User: Which surface of the DUF1801 domain-containing protein from Flavobacteriaceae does this 81-residue minibinder cover?

Target, possibly one domain of the protein: MKPAEEYILKQEESLRSILLYLQVLIEANFSEAELLYKWKLPFYYLNNKPLCYFNATKKGFVDVGFYAKTNLKKYNEFLVSEKRKAVKSLRYYRVEDINEEILVCVLLEAYNIRLL

Starting binder: MVSLKGKSIEEKREIFRAFIERLKNAGEKRDDFLMAFEPSMNEDDAELFLGLVKKMVSDDMHAEVLDVIMRFSLEGGGSNQ

This is the structural model for those sequences.
């Protein structure tokens, strides 16, 4: 079993359900993305560059983190930065919080900015 | 700047623990301290360091240090390609 999958499966049920659904959505929309385990977290890489990572926290949420130093065109109101300067995240407390359009649009926009 | 070359895992842990204590009290200078230290770590060193941050301090600080490491890795600090 790959270390990233072990990380996901060991989480408490509520967090595990969020992570599993995120995997389904990301792999369906970014079919070439590869799941790796780096810095104690699952990372999706696309074309050898990071797309996002998952961080299941003891505070009862999952962060989907990604590099987005500049503001995005859409959905900035859903992004969490806190004390981070370049990484932003979509924060999910429940599976029902996951909006596929927002997730995919945010990840795609953030990823495409780095290509420029 | 402390060299990690030739150090045992246990010696690296001691260096990292001391550095983590400095970071906890660094305030607005924390990123500057990380900038000076990050280039000395390879991937295995960074893995160990981030694990210690998570264990000794918090998930919040782990995420904040990861932000700095990713920033340097993606903004031109990506030394091992």
């Amino acid at each position: 079993m790959k270390p990233a999958e072990e990380y996901i499966l060991k989480q408490e049920e509520s967090l595990r359900s969020i992570l599993l659904y995120l995997q389904v959505l990301i792999e369906a929309n970014f079919s070439e993305a590869e799941l790796l385990y780096k810095w104690k977290l699952p990372f999706y890489y696309l074309n050898n560059k990071p797309l996002c990572y998952f961080n299941a926290t003891k505070k009862g949420f999952v962060d989907v983190g990604f590099y987005a130093k500049t503001n995005l065109k859409k959905y900035n109101e859903f992004l969490v930065s806190e004390k981070r300067k370049a990484v932003k995240s979509l924060r999910y407390y429940r599976v029902e919080d996951i909006n596929e359009e927002i997730l995919v649009c945010v990840l795609l926009e953030a990823y495409n900015i780095r290509l420029l | 700047m402390v060299s990690l070359k030739g150090k045992s895992i246990e010696e690296k842990r001691e260096i990292f623990r001391a550095f983590i204590e400095r970071l906890k009290n660094a305030g607005e200078k924390r990123d500057d301290f990380l900038m000076a230290f990050e280039p000395s770590m390879n991937e295995d060193d960074a893995e160990l360091f981030l694990g210690l941050v998570k264990k000794m301090v918090s998930d919040d600080m782990h995420a904040e240090v990861l932000d700095v490491i990713m920033r340097f890795s993606l903004e031109g600090g990506g030394s091992n390609q």

Reply: It covers a patch of strands and loops, including the target's W39, L41, F43, Y53 and V87, bordered by lysines. Binder helices 3 and 4 supply most of the contacts, with nonpolar side chains against the patch and acidic ones near the lysines. All structures and outcomes here are computed rather than measured, so real binding may differ.

User: What consequence does D59E in the binder have for binding?

Reply: Predicted binding becomes weaker, so the starting design stays. D59, on helix 4, only grazes the target's T57 and K58, yet with glutamate the binder cannot be placed reliably. The charge is the same, which suggests the extra length fits poorly beside this loop.

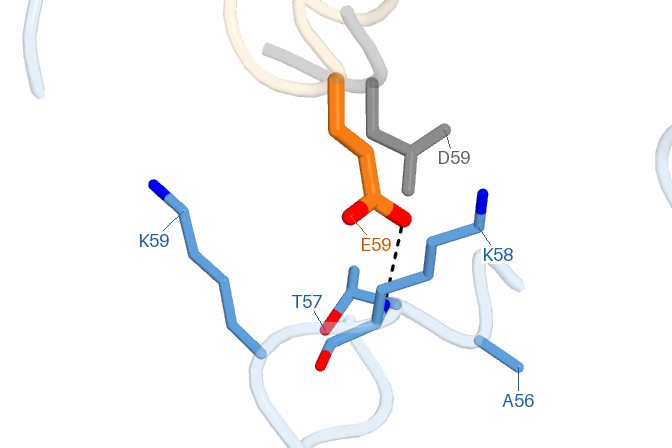
D59E beside target A56, T57, K58 and K59, with the old side chain gray, the new one orange and target residues blue. These views use one predicted model apiece and draw its polar contacts as dashes; some don't hold up in repeat predictions, and the text doesn't count them.

User: Tell me whether E47S leaves binding better or worse than in the starting design.

Reply: Far better, by prediction, and it is carried forward. On helix 3, both residues touch target W39 and hydrogen-bond to its backbone, but serine also meets target K40. Elsewhere, binder K54 gains hydrogen bonds to target N55 and A56, and binder D59 settles against target T57, while binder H62 loses its bond to the W39 backbone. The smaller side chain may let the helix sit closer.

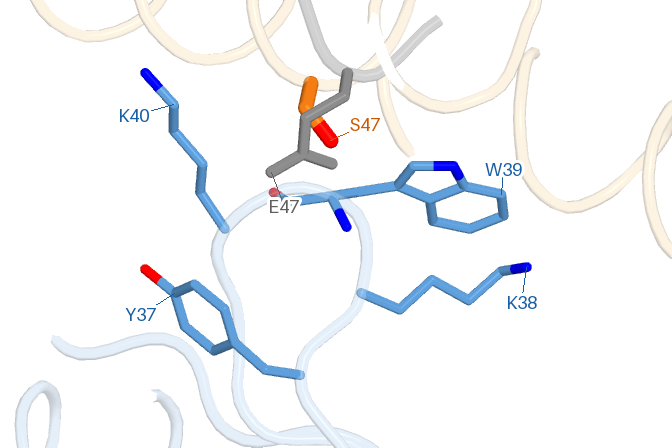
E47S beside target Y37, K38, W39 and K40.

User: Before I order E43M, D59S and L66A together, do they hurt binding?

Reply: Yes, predicted binding suffers greatly, and they are dropped. In the best design so far, binder E43 forms a salt bridge with target K38 and a hydrogen bond with W39. Binder D59 holds the target's loop at T57 and K58, and binder L66 lies against target W39 and Y53. The variant has no dependable placement, and the blame cannot be divided among the changes.

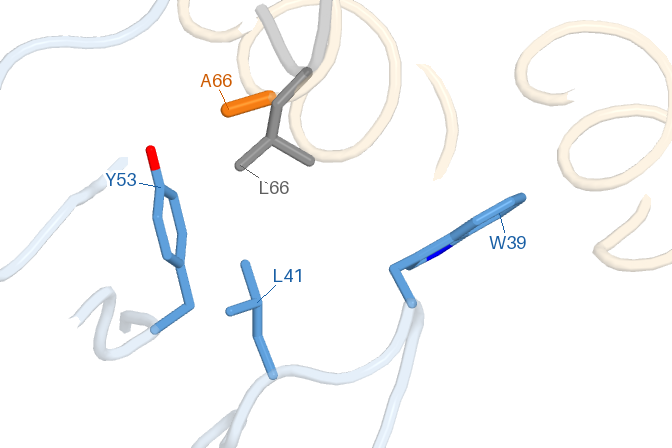
L66A beside target W39, L41 and Y53.

User: Does L66V alone do anything to binding at all?

Reply: Yes, it is expected to weaken it sharply. Leucine reaches from helix 4 to the rings of target W39 and Y53, whereas valine yields no trustworthy complex. Valine is also nonpolar, but shorter and branched nearer the backbone, so shape probably matters here.

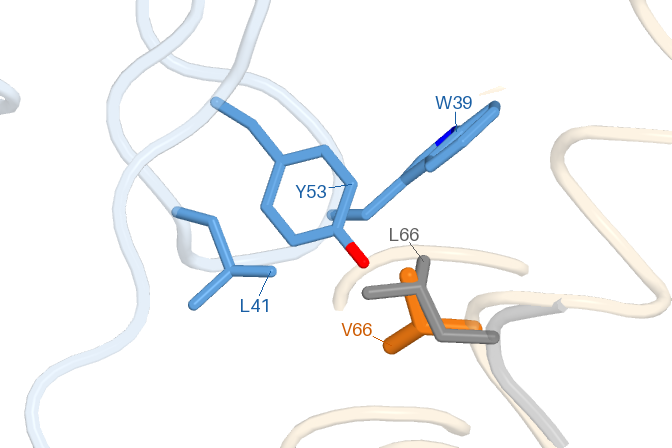
L66V beside target W39, L41 and Y53.

User: Is S47M likely to strengthen binding?

Reply: No, it is predicted to weaken it greatly. Serine hydrogen-bonds to the backbone of target W39 and nestles against W39 and K40; with methionine the binding arrangement is uncertain. Methionine lacks the hydroxyl and, like the earlier glutamate, may be too long for this spot.

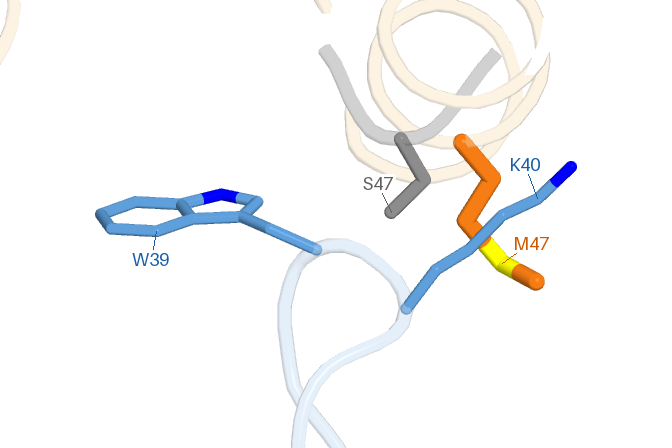
S47M laid onto the earlier design's pose, beside target W39 and K40.

User: True or false: combining D31W, E43Y and D59H makes a weaker binder.

Reply: True, much weaker as modelled. The changes remove the binder acids that pair with target K85 and K38, along with the aspartate bonded to the target's K58 backbone. No convincing complex emerges. Lost charge and added bulk are both plausible causes, but no single change is isolated.

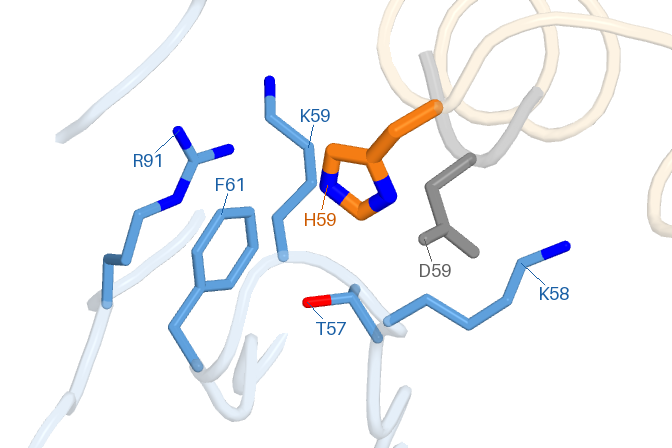
D59H laid onto the earlier design's pose, near target T57, K58, K59, F61 and R91.

User: What does K55E do to binding?

Reply: Predicted binding is about unchanged, so the E47S design remains the best so far. Neither residue at this helix 3 position makes a lasting target contact, which may be why reversing the charge is tolerated. Binder D31 gains contact with target K85, while binder S47 loses its hydrogen bond to target W39.

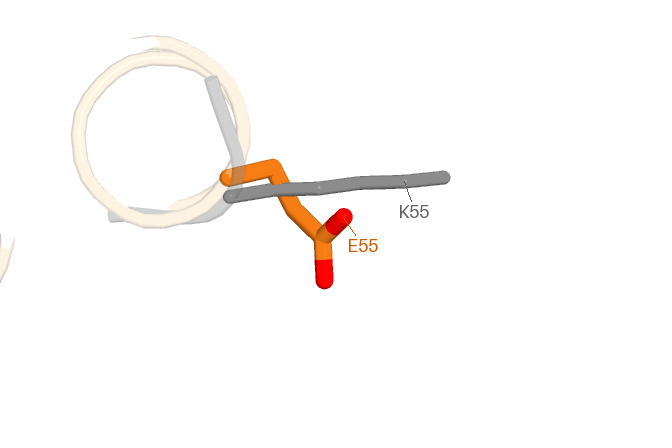
K55E, with no target residue close enough to be drawn.

User: Do E43K, L66V and E75R together leave binding better or worse than in the best design so far?

Reply: Far worse, in the prediction. Binder E43 pairs with target K38, and binder E75, in a loop, pairs with target K69 and hydrogen-bonds to Y67. Positive replacements could repel those lysines, though the variant's structure is too uncertain to show it. L66V is already very damaging alone, so the cost of the charge reversals is unknown.

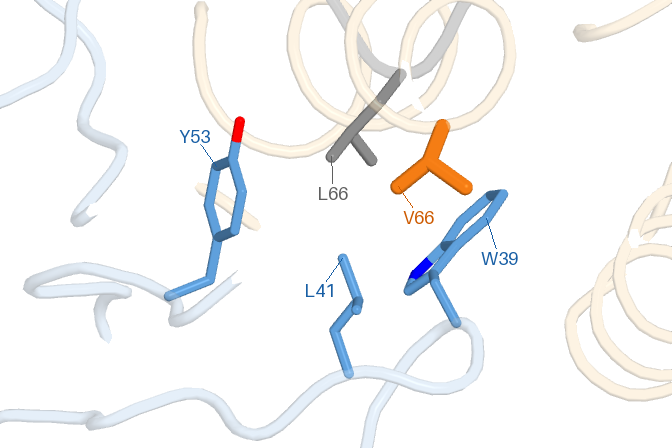
L66V from the combined design, beside target W39, L41 and Y53.

User: Before K54E goes on the order sheet, does it hurt binding?

Reply: Yes, computed binding suffers badly. From helix 3, K54 hydrogen-bonds to target N55 and the backbone of A56; with glutamate the binder finds no clear position. Glutamate's side chain cannot donate hydrogen bonds as lysine's does, which may explain why the swap tolerated at neighboring position 55 is costly here.

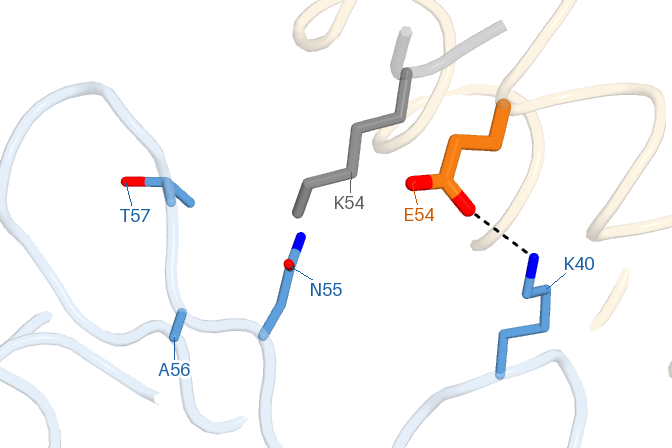
K54E beside target K40, N55, A56 and T57.

User: Do L50F, E64R and M70E together affect binding at all?

Reply: Yes, they greatly weaken predicted binding. Binder L50 rests on target W39, binder E64 on target K83, and binder M70 on target W39, Y53 and V87. The new contacts cannot be read reliably. Crowding by phenylalanine, repulsion by arginine and burial of glutamate could each contribute.

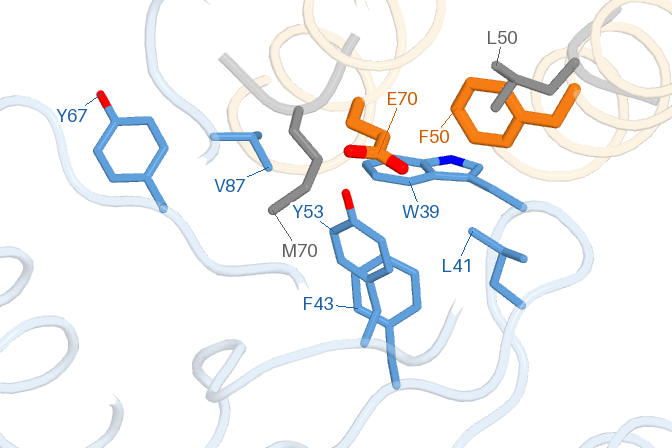
M70E and L50F laid onto the earlier design's pose, near target W39, L41, F43, Y53, Y67 and V87.

User: Is D59Y likely to strengthen binding?

Reply: No, the prediction is much weaker binding. Aspartate touches target T57 and hydrogen-bonds to the K58 backbone, while tyrosine leaves the binder's placement unresolved. Taken with D59E, this suggests the loop suits a short hydrogen-bond acceptor.

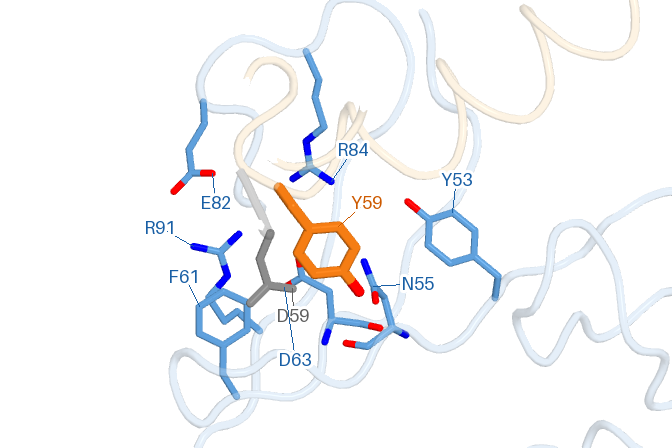
D59Y laid onto the earlier design's pose, near target Y53, N55, F61, D63, E82, R84 and R91.

User: True or false: M70K makes a weaker binder.

Reply: True, and the predicted loss is large. Methionine extends from helix 4 among target W39, Y53 and V87; lysine gives no credible bound structure. Both are long and flexible, so the likely problem is putting a charge in nonpolar surroundings.

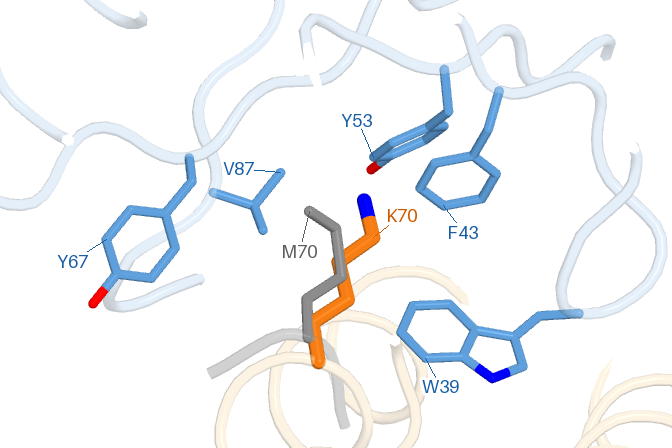
M70K laid onto the earlier design's pose, near target W39, F43, Y53, Y67 and V87.

User: What consequence does R71M have?

Reply: Modelled binding becomes much weaker, and the E47S design stays. R71, on helix 4, leans on target A86, and with methionine the complex is poorly defined. That modest contact does not explain so large a loss.

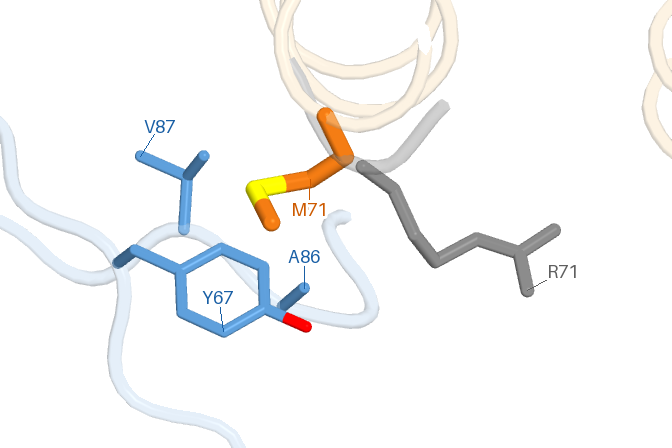
R71M laid onto the earlier design's pose, near target Y67, A86 and V87.

User: Tell me whether A46M leaves binding better or worse.

Reply: Far better, as predicted, so it joins E47S in the best design so far. Alanine on helix 3 scarcely reaches target W39, whereas methionine lies against it, probably burying more of the ring. Binder V57 and D59 also gain hydrogen bonds to the target's loop at K58 and K59. The gain comes despite lost salt bridges to target K85 and K38, and less contact between binder S47 and target W39.

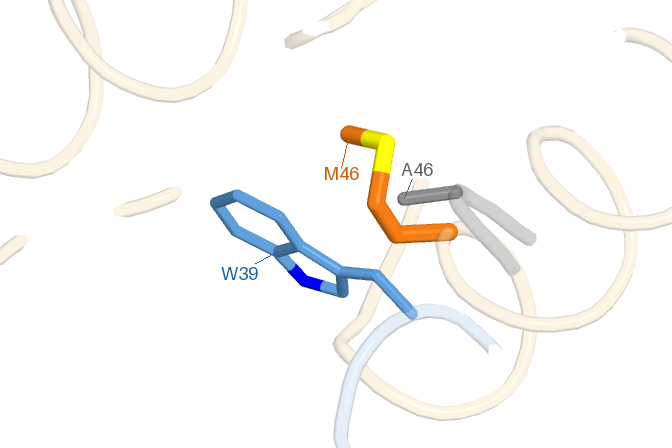
A46M beside target W39.

User: Before I order N25E, M61E and L66I together, do they hurt binding?

Reply: Yes, binding is expected to suffer greatly, so none is kept. Binder positions 25, on helix 1, and 61, on helix 4, have no persistent target contact before or after. Isoleucine keeps leucine's contacts with target L41 and Y53, but hydrogen bonds vanish from binder E43 and S47 to target W39, and from binder K54 to target N55. Branching near the backbone, as in valine, may disturb the fit, though the new glutamates could also be responsible.

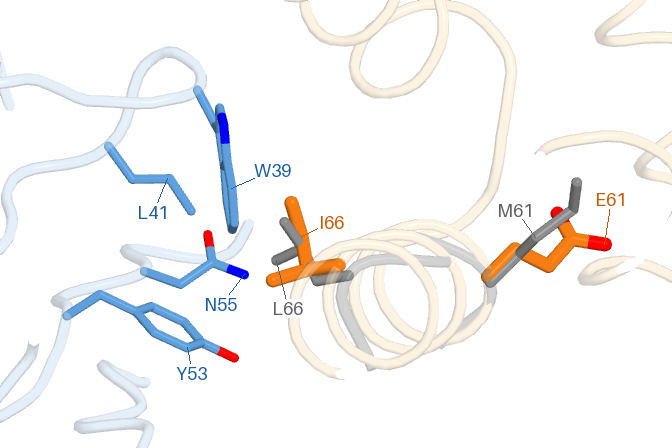
L66I and M61E near target W39, L41, Y53 and N55.

User: Does I69L do anything to binding?

Reply: Not really; it is predicted to be neutral and is not kept. Both isomers touch target W39 from helix 4, and binder S47 picks up a contact with target K40. Either nonpolar shape seems to serve.

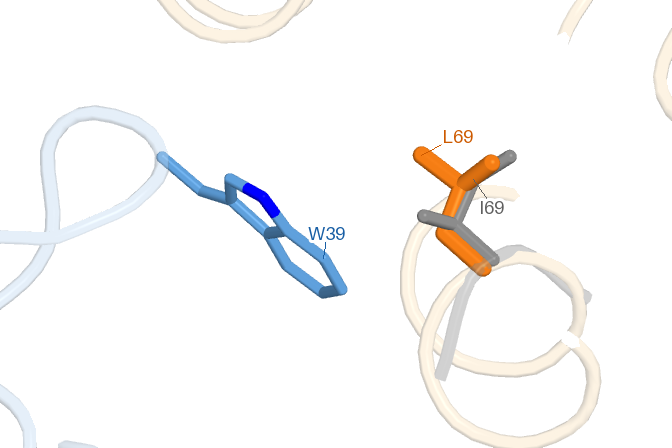
I69L beside target W39.

User: Are E38F, L50M and I69L together likely to strengthen binding?

Reply: Yes, predicted binding improves, and all three are carried forward. Binder position 38, on helix 2, makes no stable target contact with either residue, while positions 50 and 69 touch target W39 before and after. Binder D31 regains its salt bridge with target K85 and binder L66 its contact with W39, while binder H62 loses a hydrogen bond to target N55. Flexible methionine may fit the tryptophan better, but its effect is not isolated.

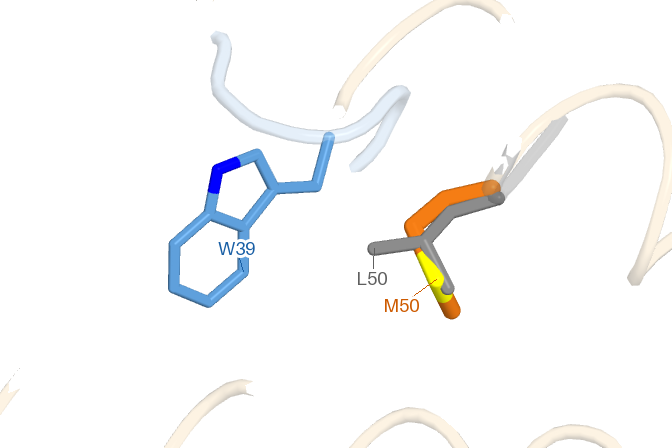
L50M beside target W39.

User: True or false: changing back with L69I makes a weaker binder.

Reply: False; computed binding barely shifts, and leucine stays. Either residue contacts target W39. This suggests the preceding gain comes from E38F, L50M or both.

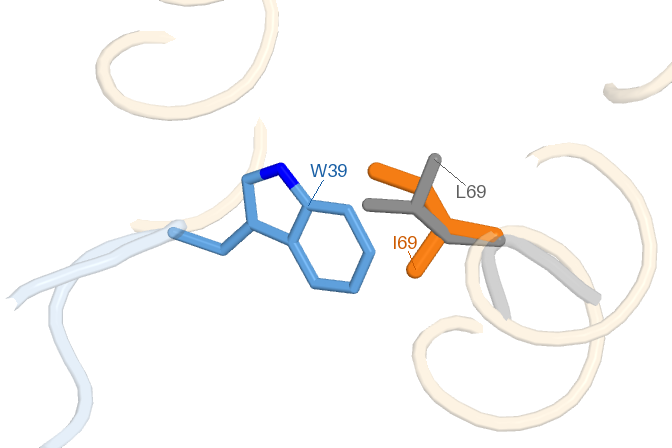
L69I beside target W39.

User: Which design is best overall, and what does this target want from a binder?

Reply: The best carries E38F, A46M, E47S, L50M and I69L. It is predicted to bind far better than the start, with a confidently modelled interface.

Its sequence: MVSLKGKSIEEKREIFRAFIERLKNAGEKRDDFLMAFFPSMNEDDMSLFMGLVKKMVSDDMHAEVLDVLMRFSLEGGGSNQ

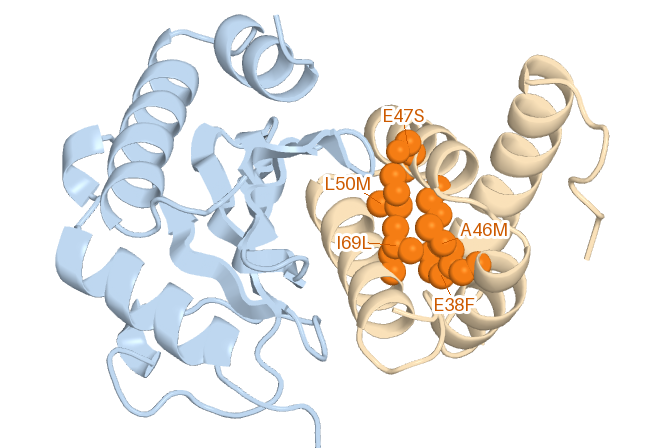
The whole final complex, with the target pale blue, the binder pale orange and side chains that differ from the start as orange spheres.

The predictions favor surrounding target W39 and its nonpolar neighbors with methionines at binder positions 46 and 70, leucine at 66, and leucine or isoleucine at 69. Methionine suits position 50, though the evidence comes from a combination. Among the binder's polar contacts, they favor a small serine at 47, a hydrogen-bond-donating lysine at 54 and a short aspartate at 59. Arginine is preferred to methionine at 71, for unclear reasons.

Binder D67 bonds to the target backbone from K85 to V87, binder L74 covers target P50 and Y67, and binder D31, D60 and E75 pair with target lysines, though none of these is changed alone.

The predictions argue against long side chains at binder positions 47 and 59, an acid at 54, valine and possibly alanine or isoleucine at 66, and a charge at 70.